Interviewer: A leucine on a strand, with hydrophobic residues and asparagines nearby, marks the site we are discussing on a bacterial SH3 domain from Anaerostipes hadrus. The binder is a nanobody, numbered sequentially along its chain.

The target sequence is: MKATVCNCEKLCVRANPSKDSNVLTIIDVDTVLECELGESTDWCSITKINGIPAIGYCMSRYLKTDESNNRKEVKHG

The starting nanobody is: QVQLVETGGGLVQPGGSLRLSCTASGFTFSEDSMTWYRQAPGKQRELVAVITNDGSSTNYTDSVRGRFTISRDNTKNMVYLQMNSLKPEDTAVYYCNVYVRDSWGQGTQVTVSS

A model of the two together, with the target as the first chain:
């Protein structure tokens, strides 16, 4: 699925789906990803960054998708 | 400017081994994660392996896991790909690059043929 970095200025991309895993790179807000959610909803498995094939993981809470954007409409106000 | 030179390719029989080397210059090598990609004739370039800047974490595409090992030597500005148990489907031009960079060198040809 296609996703965009949000709710942060910079987001770590890690080699494995863990906060203890070493960082492969840091990407900026509005970076476009392709990724897949696993059984855990905390981490997305990245397949592309800005259209370039990649292996990596980032925290799903900092991503928005077309479906996530629709679900995220439930903000206070 | 980033310069990456791949070496170590060649012709090898199935089941054989090769070690690819990548010499890096023009940037602070020890601060960047590195990637090996490969491209077979008529196919899209595919990711093979990634390694973090300090070498502590690696990951691989499923087709090479257990057979290939990515490593780096930050004192020599080198990235390596040890390829064991080579198969004809591993035949490709192999490229190294900084993680998620869309500019490519010449690569090094690996041919696995009986």
């Amino acid at each position: 699925m296609k996703a965009t970095v949000c709710n942060c200025e910079k987001l770590c991309v890690r080699a494995n789906p863990s906060k203890d895993s070493n960082v492969l790179t840091i990407i900026d807000v509005d970076t476009v990803l392709e990724c897949e959610l696993g059984e855990s909803t905390d981490w997305c498995s990245i397949t592309k960054i800005n259209g370039i094939p990649a292996i990596g993981y980032c925290m799903s809470r900092y991503l928005k998708t077309d479906e996530s954007n629709n679900r995220k409409e439930v903000k206070h106000g | 400017q980033v310069q990456l030179v791949e070496t170590g390719g060649g012709l090898v029989q199935p089941g054989g081994s090769l070690r690819l080397s990548c010499t890096a210059s023009g940037f602070t090598f020890s601060e960047d994660s590195m990637t090996w990609y490969r491209q077979a004739p008529g196919k899209q370039r595919e990711l093979v392996a990634v390694i973090t800047n300090d070498g502590s974490s690696t990951n691989y595409t499923d087709s090479v896991r257990g057979r290939f090992t990515i490593s780096r030597d930050n004192t020599k500005n080198m990235v390596y790909l040890q390829m064991n148990s080579l198969k004809p489907e591993d035949t490709a031009v192999y490229y190294c690059n900084v993680y998620v960079r869309d500019s490519w060198g010449q690569g090094t040809q690996v041919t696995v043929s009986s």

How do they meet?

Designer: Every structure and binding outcome here is computed, not measured. That leucine, target Leu24, touches binder Ser33 in CDR1, Val50 and Thr52 in CDR2, and Tyr99 in CDR3. CDR2 also reaches target Asn22, while the binder's framework residues Tyr37 and Leu47 rest on the target loop from Pro53 to Ile55. Each design makes substitutions in the best nanobody so far, the incumbent.

Interviewer: Is S33Q with D54H deleterious to binding?

Designer: Yes, it is predicted to be severely deleterious. Binder Ser33 hydrogen-bonds to the backbone of target Leu24, and Asp54 in CDR2 to target Asn22. Larger replacements may not fit these polar contacts, but the variant has no reliable pose to inspect.

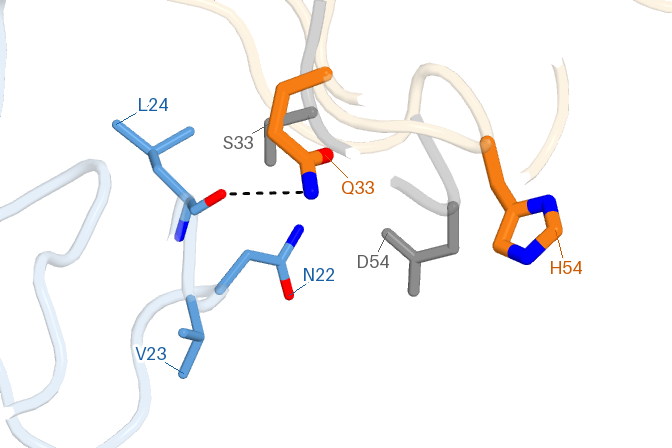
S33Q and D54H beside target Asn22, Val23 and Leu24, with old side chains gray, new ones orange and target residues blue. These views use one predicted model apiece and draw its polar contacts as dashes; the description keeps to bonds found in a majority of the models.

Interviewer: Does S33H with S56R weaken or strengthen binding?

Designer: It weakens predicted binding. Both binder serines make hydrogen bonds, with Ser56 in CDR2 reaching target Asn22. A ring and a long cationic chain may be awkward substitutes, though their placement is uncertain.

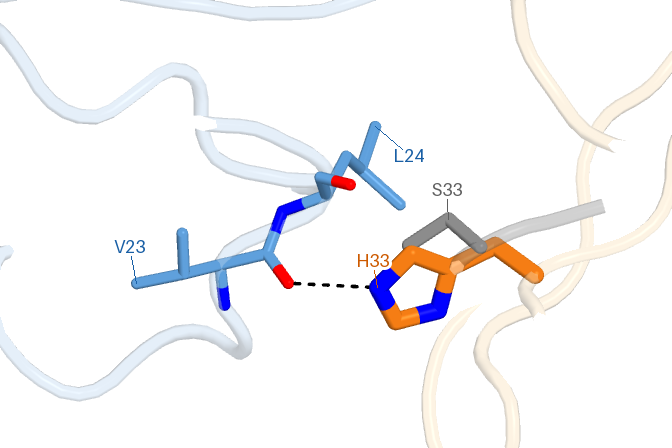
S33H beside target Val23 and Leu24.

Interviewer: Does the T52I, Y99F, D102S design show enhanced affinity over the incumbent?

Designer: No, predicted affinity is diminished. Binder Tyr99 lies against target Val13, Leu24, Thr25, Ile49 and Ala54 and hydrogen-bonds to the Ile55 backbone. Phenylalanine lacks its hydroxyl, which may matter. However, binder Thr52 and Asp102 also touch the target, the latter at Ile52, and no dependable pose separates the effects.

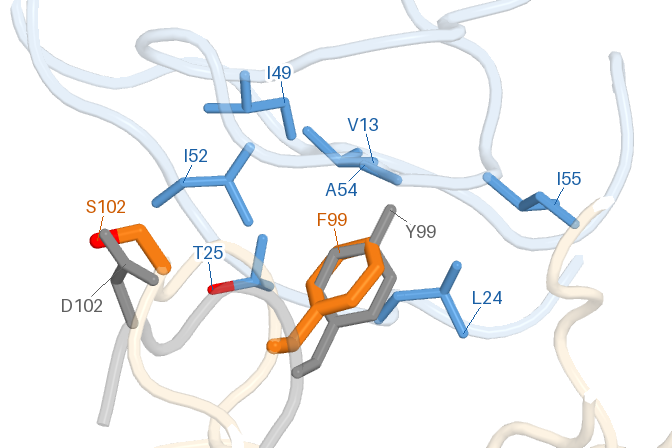
Y99F and D102S with target Leu24, Ile52 and Ile55.

Interviewer: I need a binder at least as good as the incumbent. Does Y99D clear that bar?

Designer: No, it is predicted to fall far short, with no convincing pose. This substitution stands alone, so the loss traces to binder position 99. A short, charged aspartate probably cannot fill the largely hydrophobic patch that the ring covers.

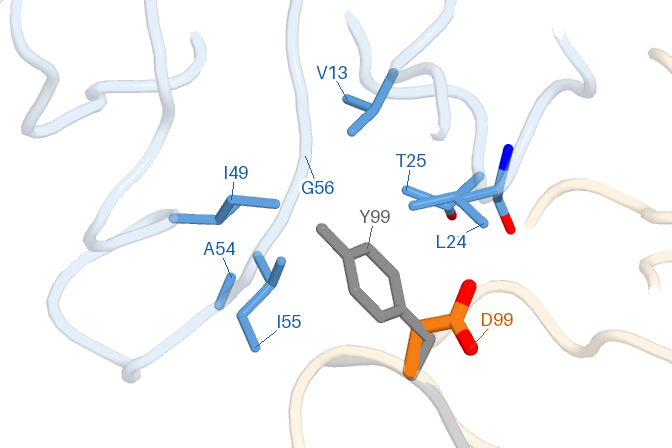
Y99D among target Val13, Leu24, Ile49 and Ile55.

Interviewer: How's binding affected by S57M, Y99L and D102Y?

Designer: Very negatively, in the prediction. Binder Ser57 in CDR2 only grazes target Ala15, Ser21 and Asn22, so Tyr99 has more to lose. Leucine stays hydrophobic but lacks the ring and hydroxyl. With no trustworthy pose, the added bulk at binder positions 57 and 102 is also suspect.

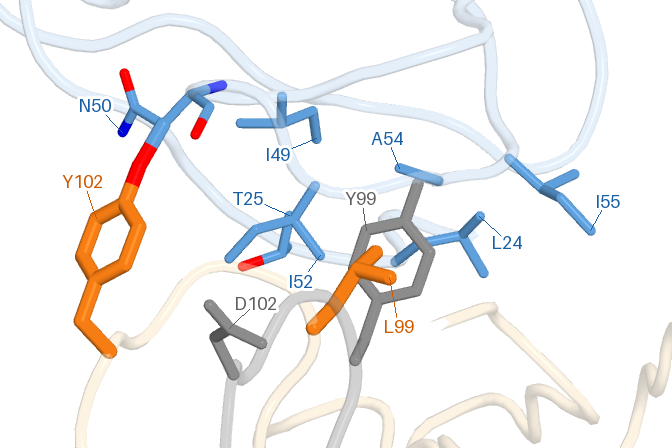
Y99L and D102Y with target Leu24, Ile49 and Ile52.

Interviewer: Is the combination of S56G, S57I and Y99F deleterious?

Designer: Yes, the prediction is that it harms binding. Each substitution removes a hydroxyl, plausibly costing the hydrogen bonds to target Asn22 and the Ile55 backbone. The new contacts remain unresolved.

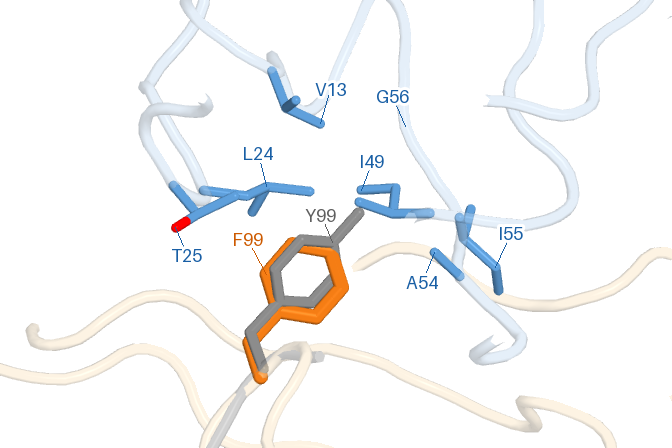
Y99F with target Leu24, Ile55 and Gly56.

Interviewer: Do S33Y, V50M and Y99M weaken or strengthen binding?

Designer: They greatly weaken modelled binding. All these binder positions border target Leu24. Enlarging Ser33 and Val50 while swapping the Tyr99 ring for a flexible chain may spoil that fit, and no clear binding mode emerges.

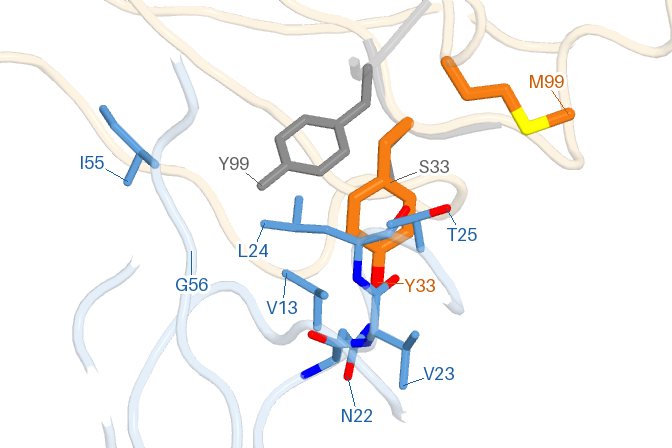
Y99M and S33Y, laid onto the earlier design's pose, near target Val23, Leu24 and Ile55.

Interviewer: Does S33I with D54L enhance affinity over the incumbent?

Designer: No, computed affinity is sharply diminished. Neither new side chain can hydrogen-bond, so the target's Leu24 backbone and Asn22 would each presumably lose a partner. That is an inference, since the variant cannot be placed reliably.

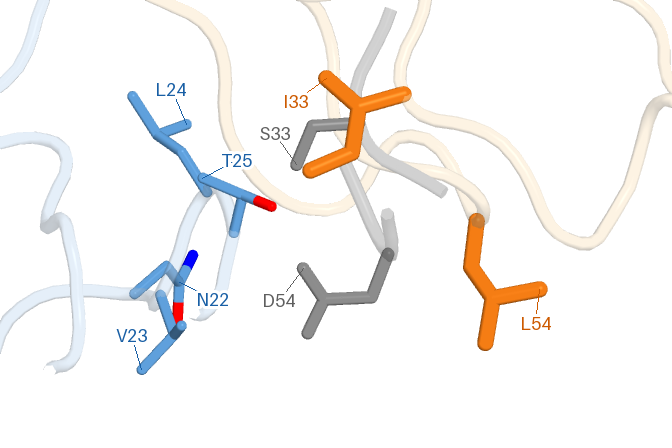
S33I and D54L beside target Asn22 and Leu24.

Interviewer: Does S57D at least match the incumbent?

Designer: Yes, and it is predicted to surpass it. Where serine only brushes the target, binder Asp57 rests against target Ala15 and hydrogen-bonds to Asn16, Ser21 and the Asn22 backbone. The carboxylate seems to have the reach and acceptor atoms this polar loop suits. S57D is carried forward.

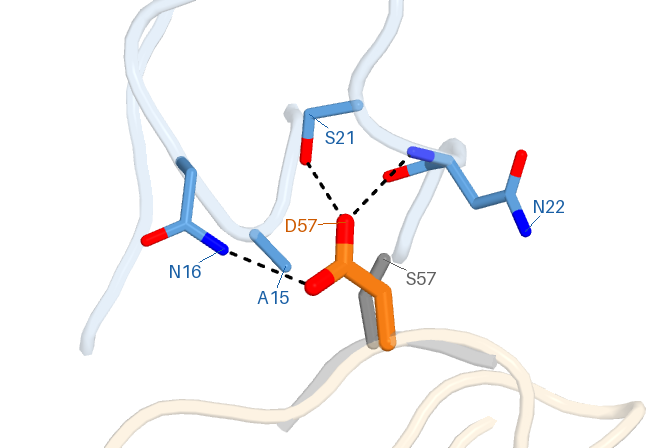
S57D with target Ala15, Asn16, Ser21 and Asn22.

Interviewer: How's binding affected by D32E, T52S and N59M?

Designer: Positively, by prediction, and all three join the incumbent. In CDR2, Asn59 hydrogen-bonds to target Asn16 and the Ala15 backbone and touches Ile55. Methionine trades those bonds for broader packing across target Ala15, Leu24 and Ile55. That may explain the gain, but it is not isolated. Binder Ser52 makes lighter contact than threonine, and position 32 in CDR1 has no lasting contact either way.

Nearby, binder Val50 loses target Ile55, while binder Asp57 now bonds to the side chain of target Asn22 instead of its backbone and releases Ser21.

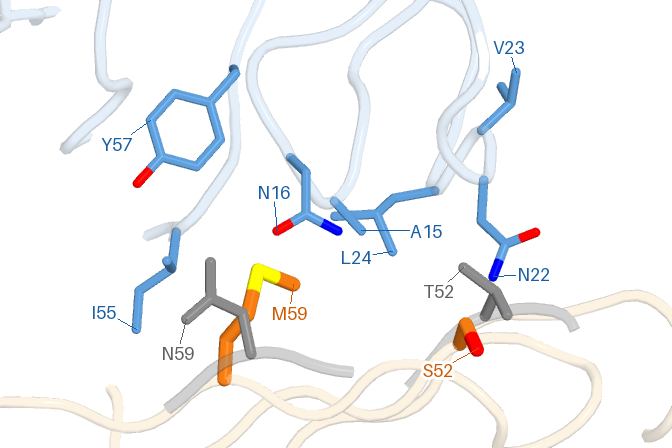
N59M and T52S with target Ala15, Asn22, Leu24 and Ile55.

Interviewer: Are D57L, M59F and D102N deleterious together?

Designer: Yes, the predicted loss is large and the pose doubtful. Leucine cannot keep binder Asp57's bonds to target Asn16 and Asn22, and a rigid phenylalanine may fit less well than methionine. The lost charge at binder position 102 could also contribute.

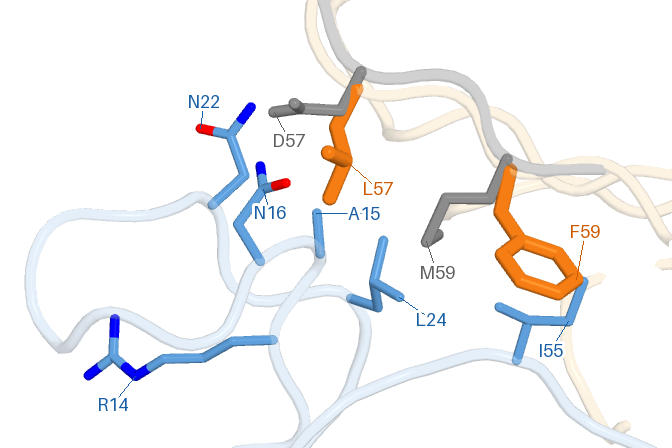
D57L and M59F, laid onto the earlier design's pose, near target Ala15, Asn16, Asn22 and Ile55.

Interviewer: Does S56G with D57S weaken or strengthen binding?

Designer: Neither; predicted binding is about steady, and the incumbent stays. Binder positions 56 and 57 give up their hydrogen bonds, but Ser57 rests against target Asn22, and binder Ser52 and Asp54 gain bonds to that asparagine. The neighbours appear to compensate.

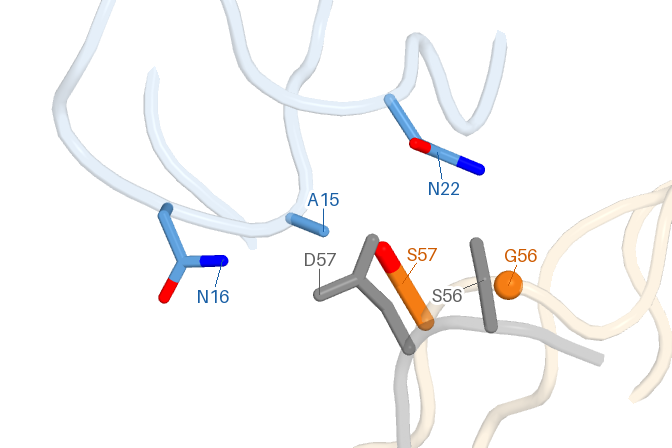
D57S and S56G beside target Ala15, Asn16 and Asn22.

Interviewer: Does the S52Y, D57P design show enhanced affinity?

Designer: No, expected affinity is much diminished, with no settled pose. Tyrosine may crowd target Asn22 and Leu24, which binder Ser52 just skims. Proline removes binder Asp57's carboxylate and constrains the CDR2 backbone.

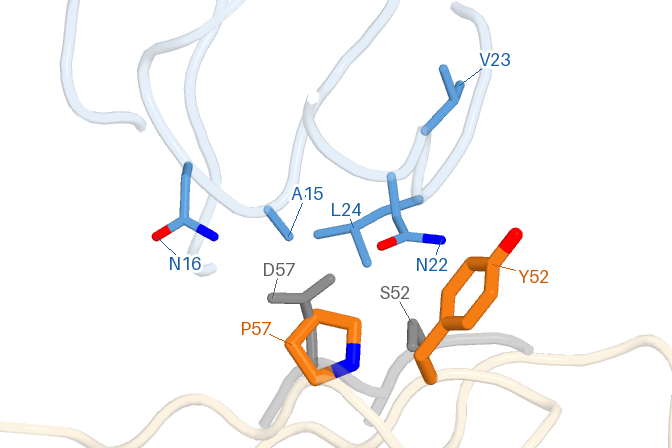
S52Y and D57P near target Asn16, Asn22 and Leu24.

Interviewer: I need something no worse than the incumbent. Do M59N, Y99F and V100P clear that bar?

Designer: No, the prediction falls far short. Binder Phe99 keeps some packing but loses target Val13 and the bond to the Ile55 backbone. Next to it in CDR3, Pro100 touches target Thr25, whereas valine reaches Ile49 and Ile52. Binder Asn59 regains its bond to the target's Ala15 backbone but loses Leu24. New contacts elsewhere in CDR2 apparently cannot make up the difference.

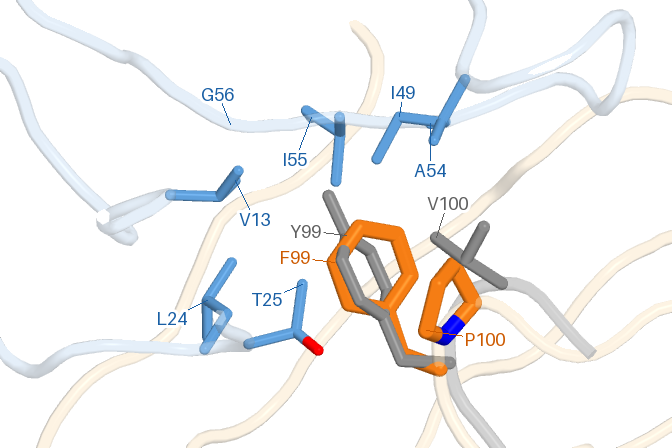
Y99F and V100P with target Val13, Thr25, Ile49 and Ile55.

Interviewer: How's binding affected by S33T with V50T?

Designer: Positively, in the prediction, and both are carried forward. Binder Thr33 keeps serine's packing and backbone hydrogen bond at target Leu24 while adding a methyl group. Binder Thr50 loses valine's steady contact with that leucine. These contacts do not explain the gain.

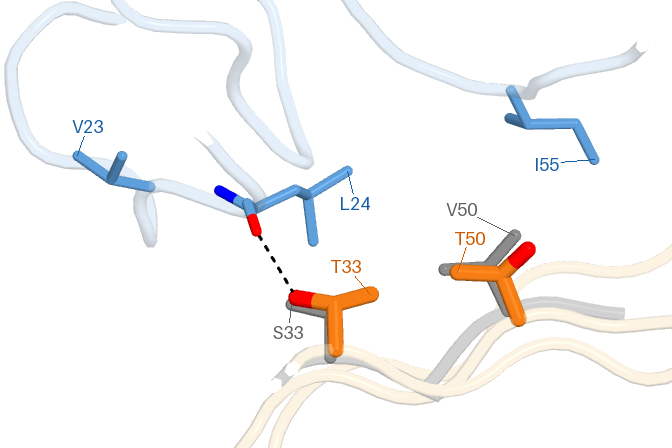
S33T and V50T with target Val23, Leu24 and Ile55.

Interviewer: Is S52T deleterious to binding?

Designer: Yes, restoring threonine is predicted to be deleterious. It only grazes target Ala15, Asn22 and Leu24, while binder Asp57 loses its bond to target Asn16. The extra methyl may nudge CDR2 out of position.

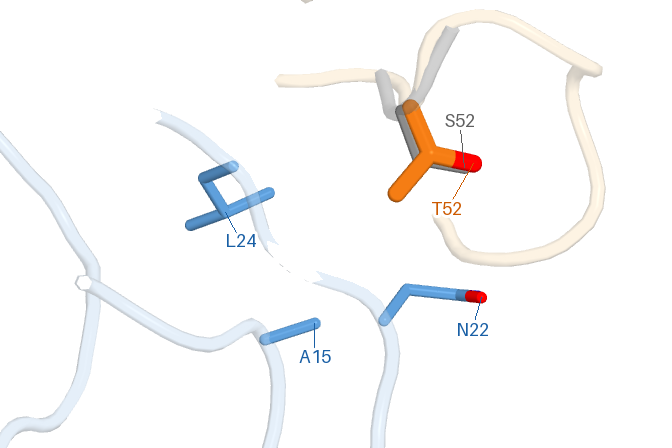
S52T beside target Ala15, Asn22 and Leu24.

Interviewer: Do T33V, Y99I and V100I weaken or strengthen binding?

Designer: They weaken computed binding greatly, leaving no credible pose. Binder positions 33 and 99 lose their hydroxyls, and probably their bonds to the target backbone. The aromatic ring goes too, and binder position 100 grows beside target Ile49, so the blame cannot be assigned to one change.

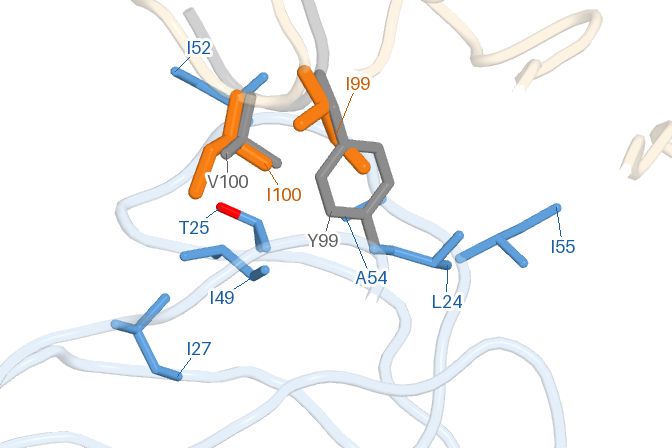
Y99I and V100I among target Leu24, Thr25, Ile49 and Ile52.

Interviewer: Which design comes out best overall?

Designer: The one carrying D32E, S33T, V50T, T52S, S57D and N59M. It is predicted to bind far better than the start, with a confidently modelled interface.

Its sequence is: QVQLVETGGGLVQPGGSLRLSCTASGFTFSEETMTWYRQAPGKQRELVATISNDGSDTMYTDSVRGRFTISRDNTKNMVYLQMNSLKPEDTAVYYCNVYVRDSWGQGTQVTVSS

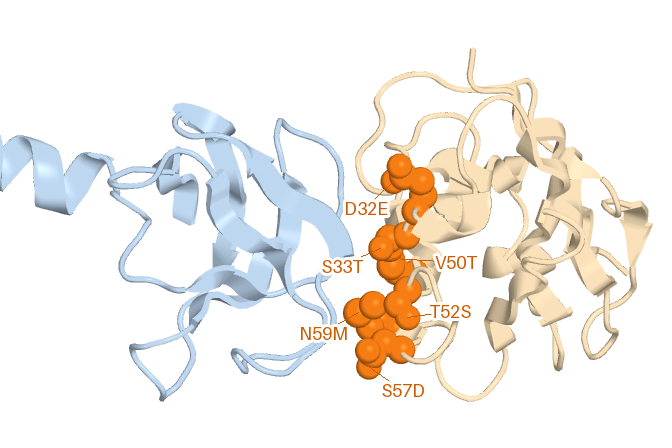
The final complex, with the target pale blue, the binder pale orange and side chains that differ from the start as orange spheres.

Interviewer: What does this target want from a binder?

Designer: The predictions favor hydrophobic packing around target Leu24, combined with hydrogen bonds to the target backbone. Binder Tyr99 supplies both, and every design replacing it does worse, although only aspartate is tested alone. Binder position 33 appears to suit a small hydroxyl side chain, and position 59 accommodates a flexible, hydrophobic methionine.

Facing target Asn16 and Asn22, the predictions favor short polar side chains in CDR2: serine over threonine at 52, and aspartate at 57 beside Ser56, though Gly56 with Ser57 does about as well. The binder's Val100 and Asp102 cover target Ile49 and Ile52, respectively. Its framework Tyr37 and Leu47, never varied, meet the target loop around Pro53.

The changes to avoid, mostly judged from combined substitutions, are bulky or nonpolar residues at binder positions 33 and 52, hydrophobic residues or proline at 57, and loss of the ring or hydroxyl of Tyr99.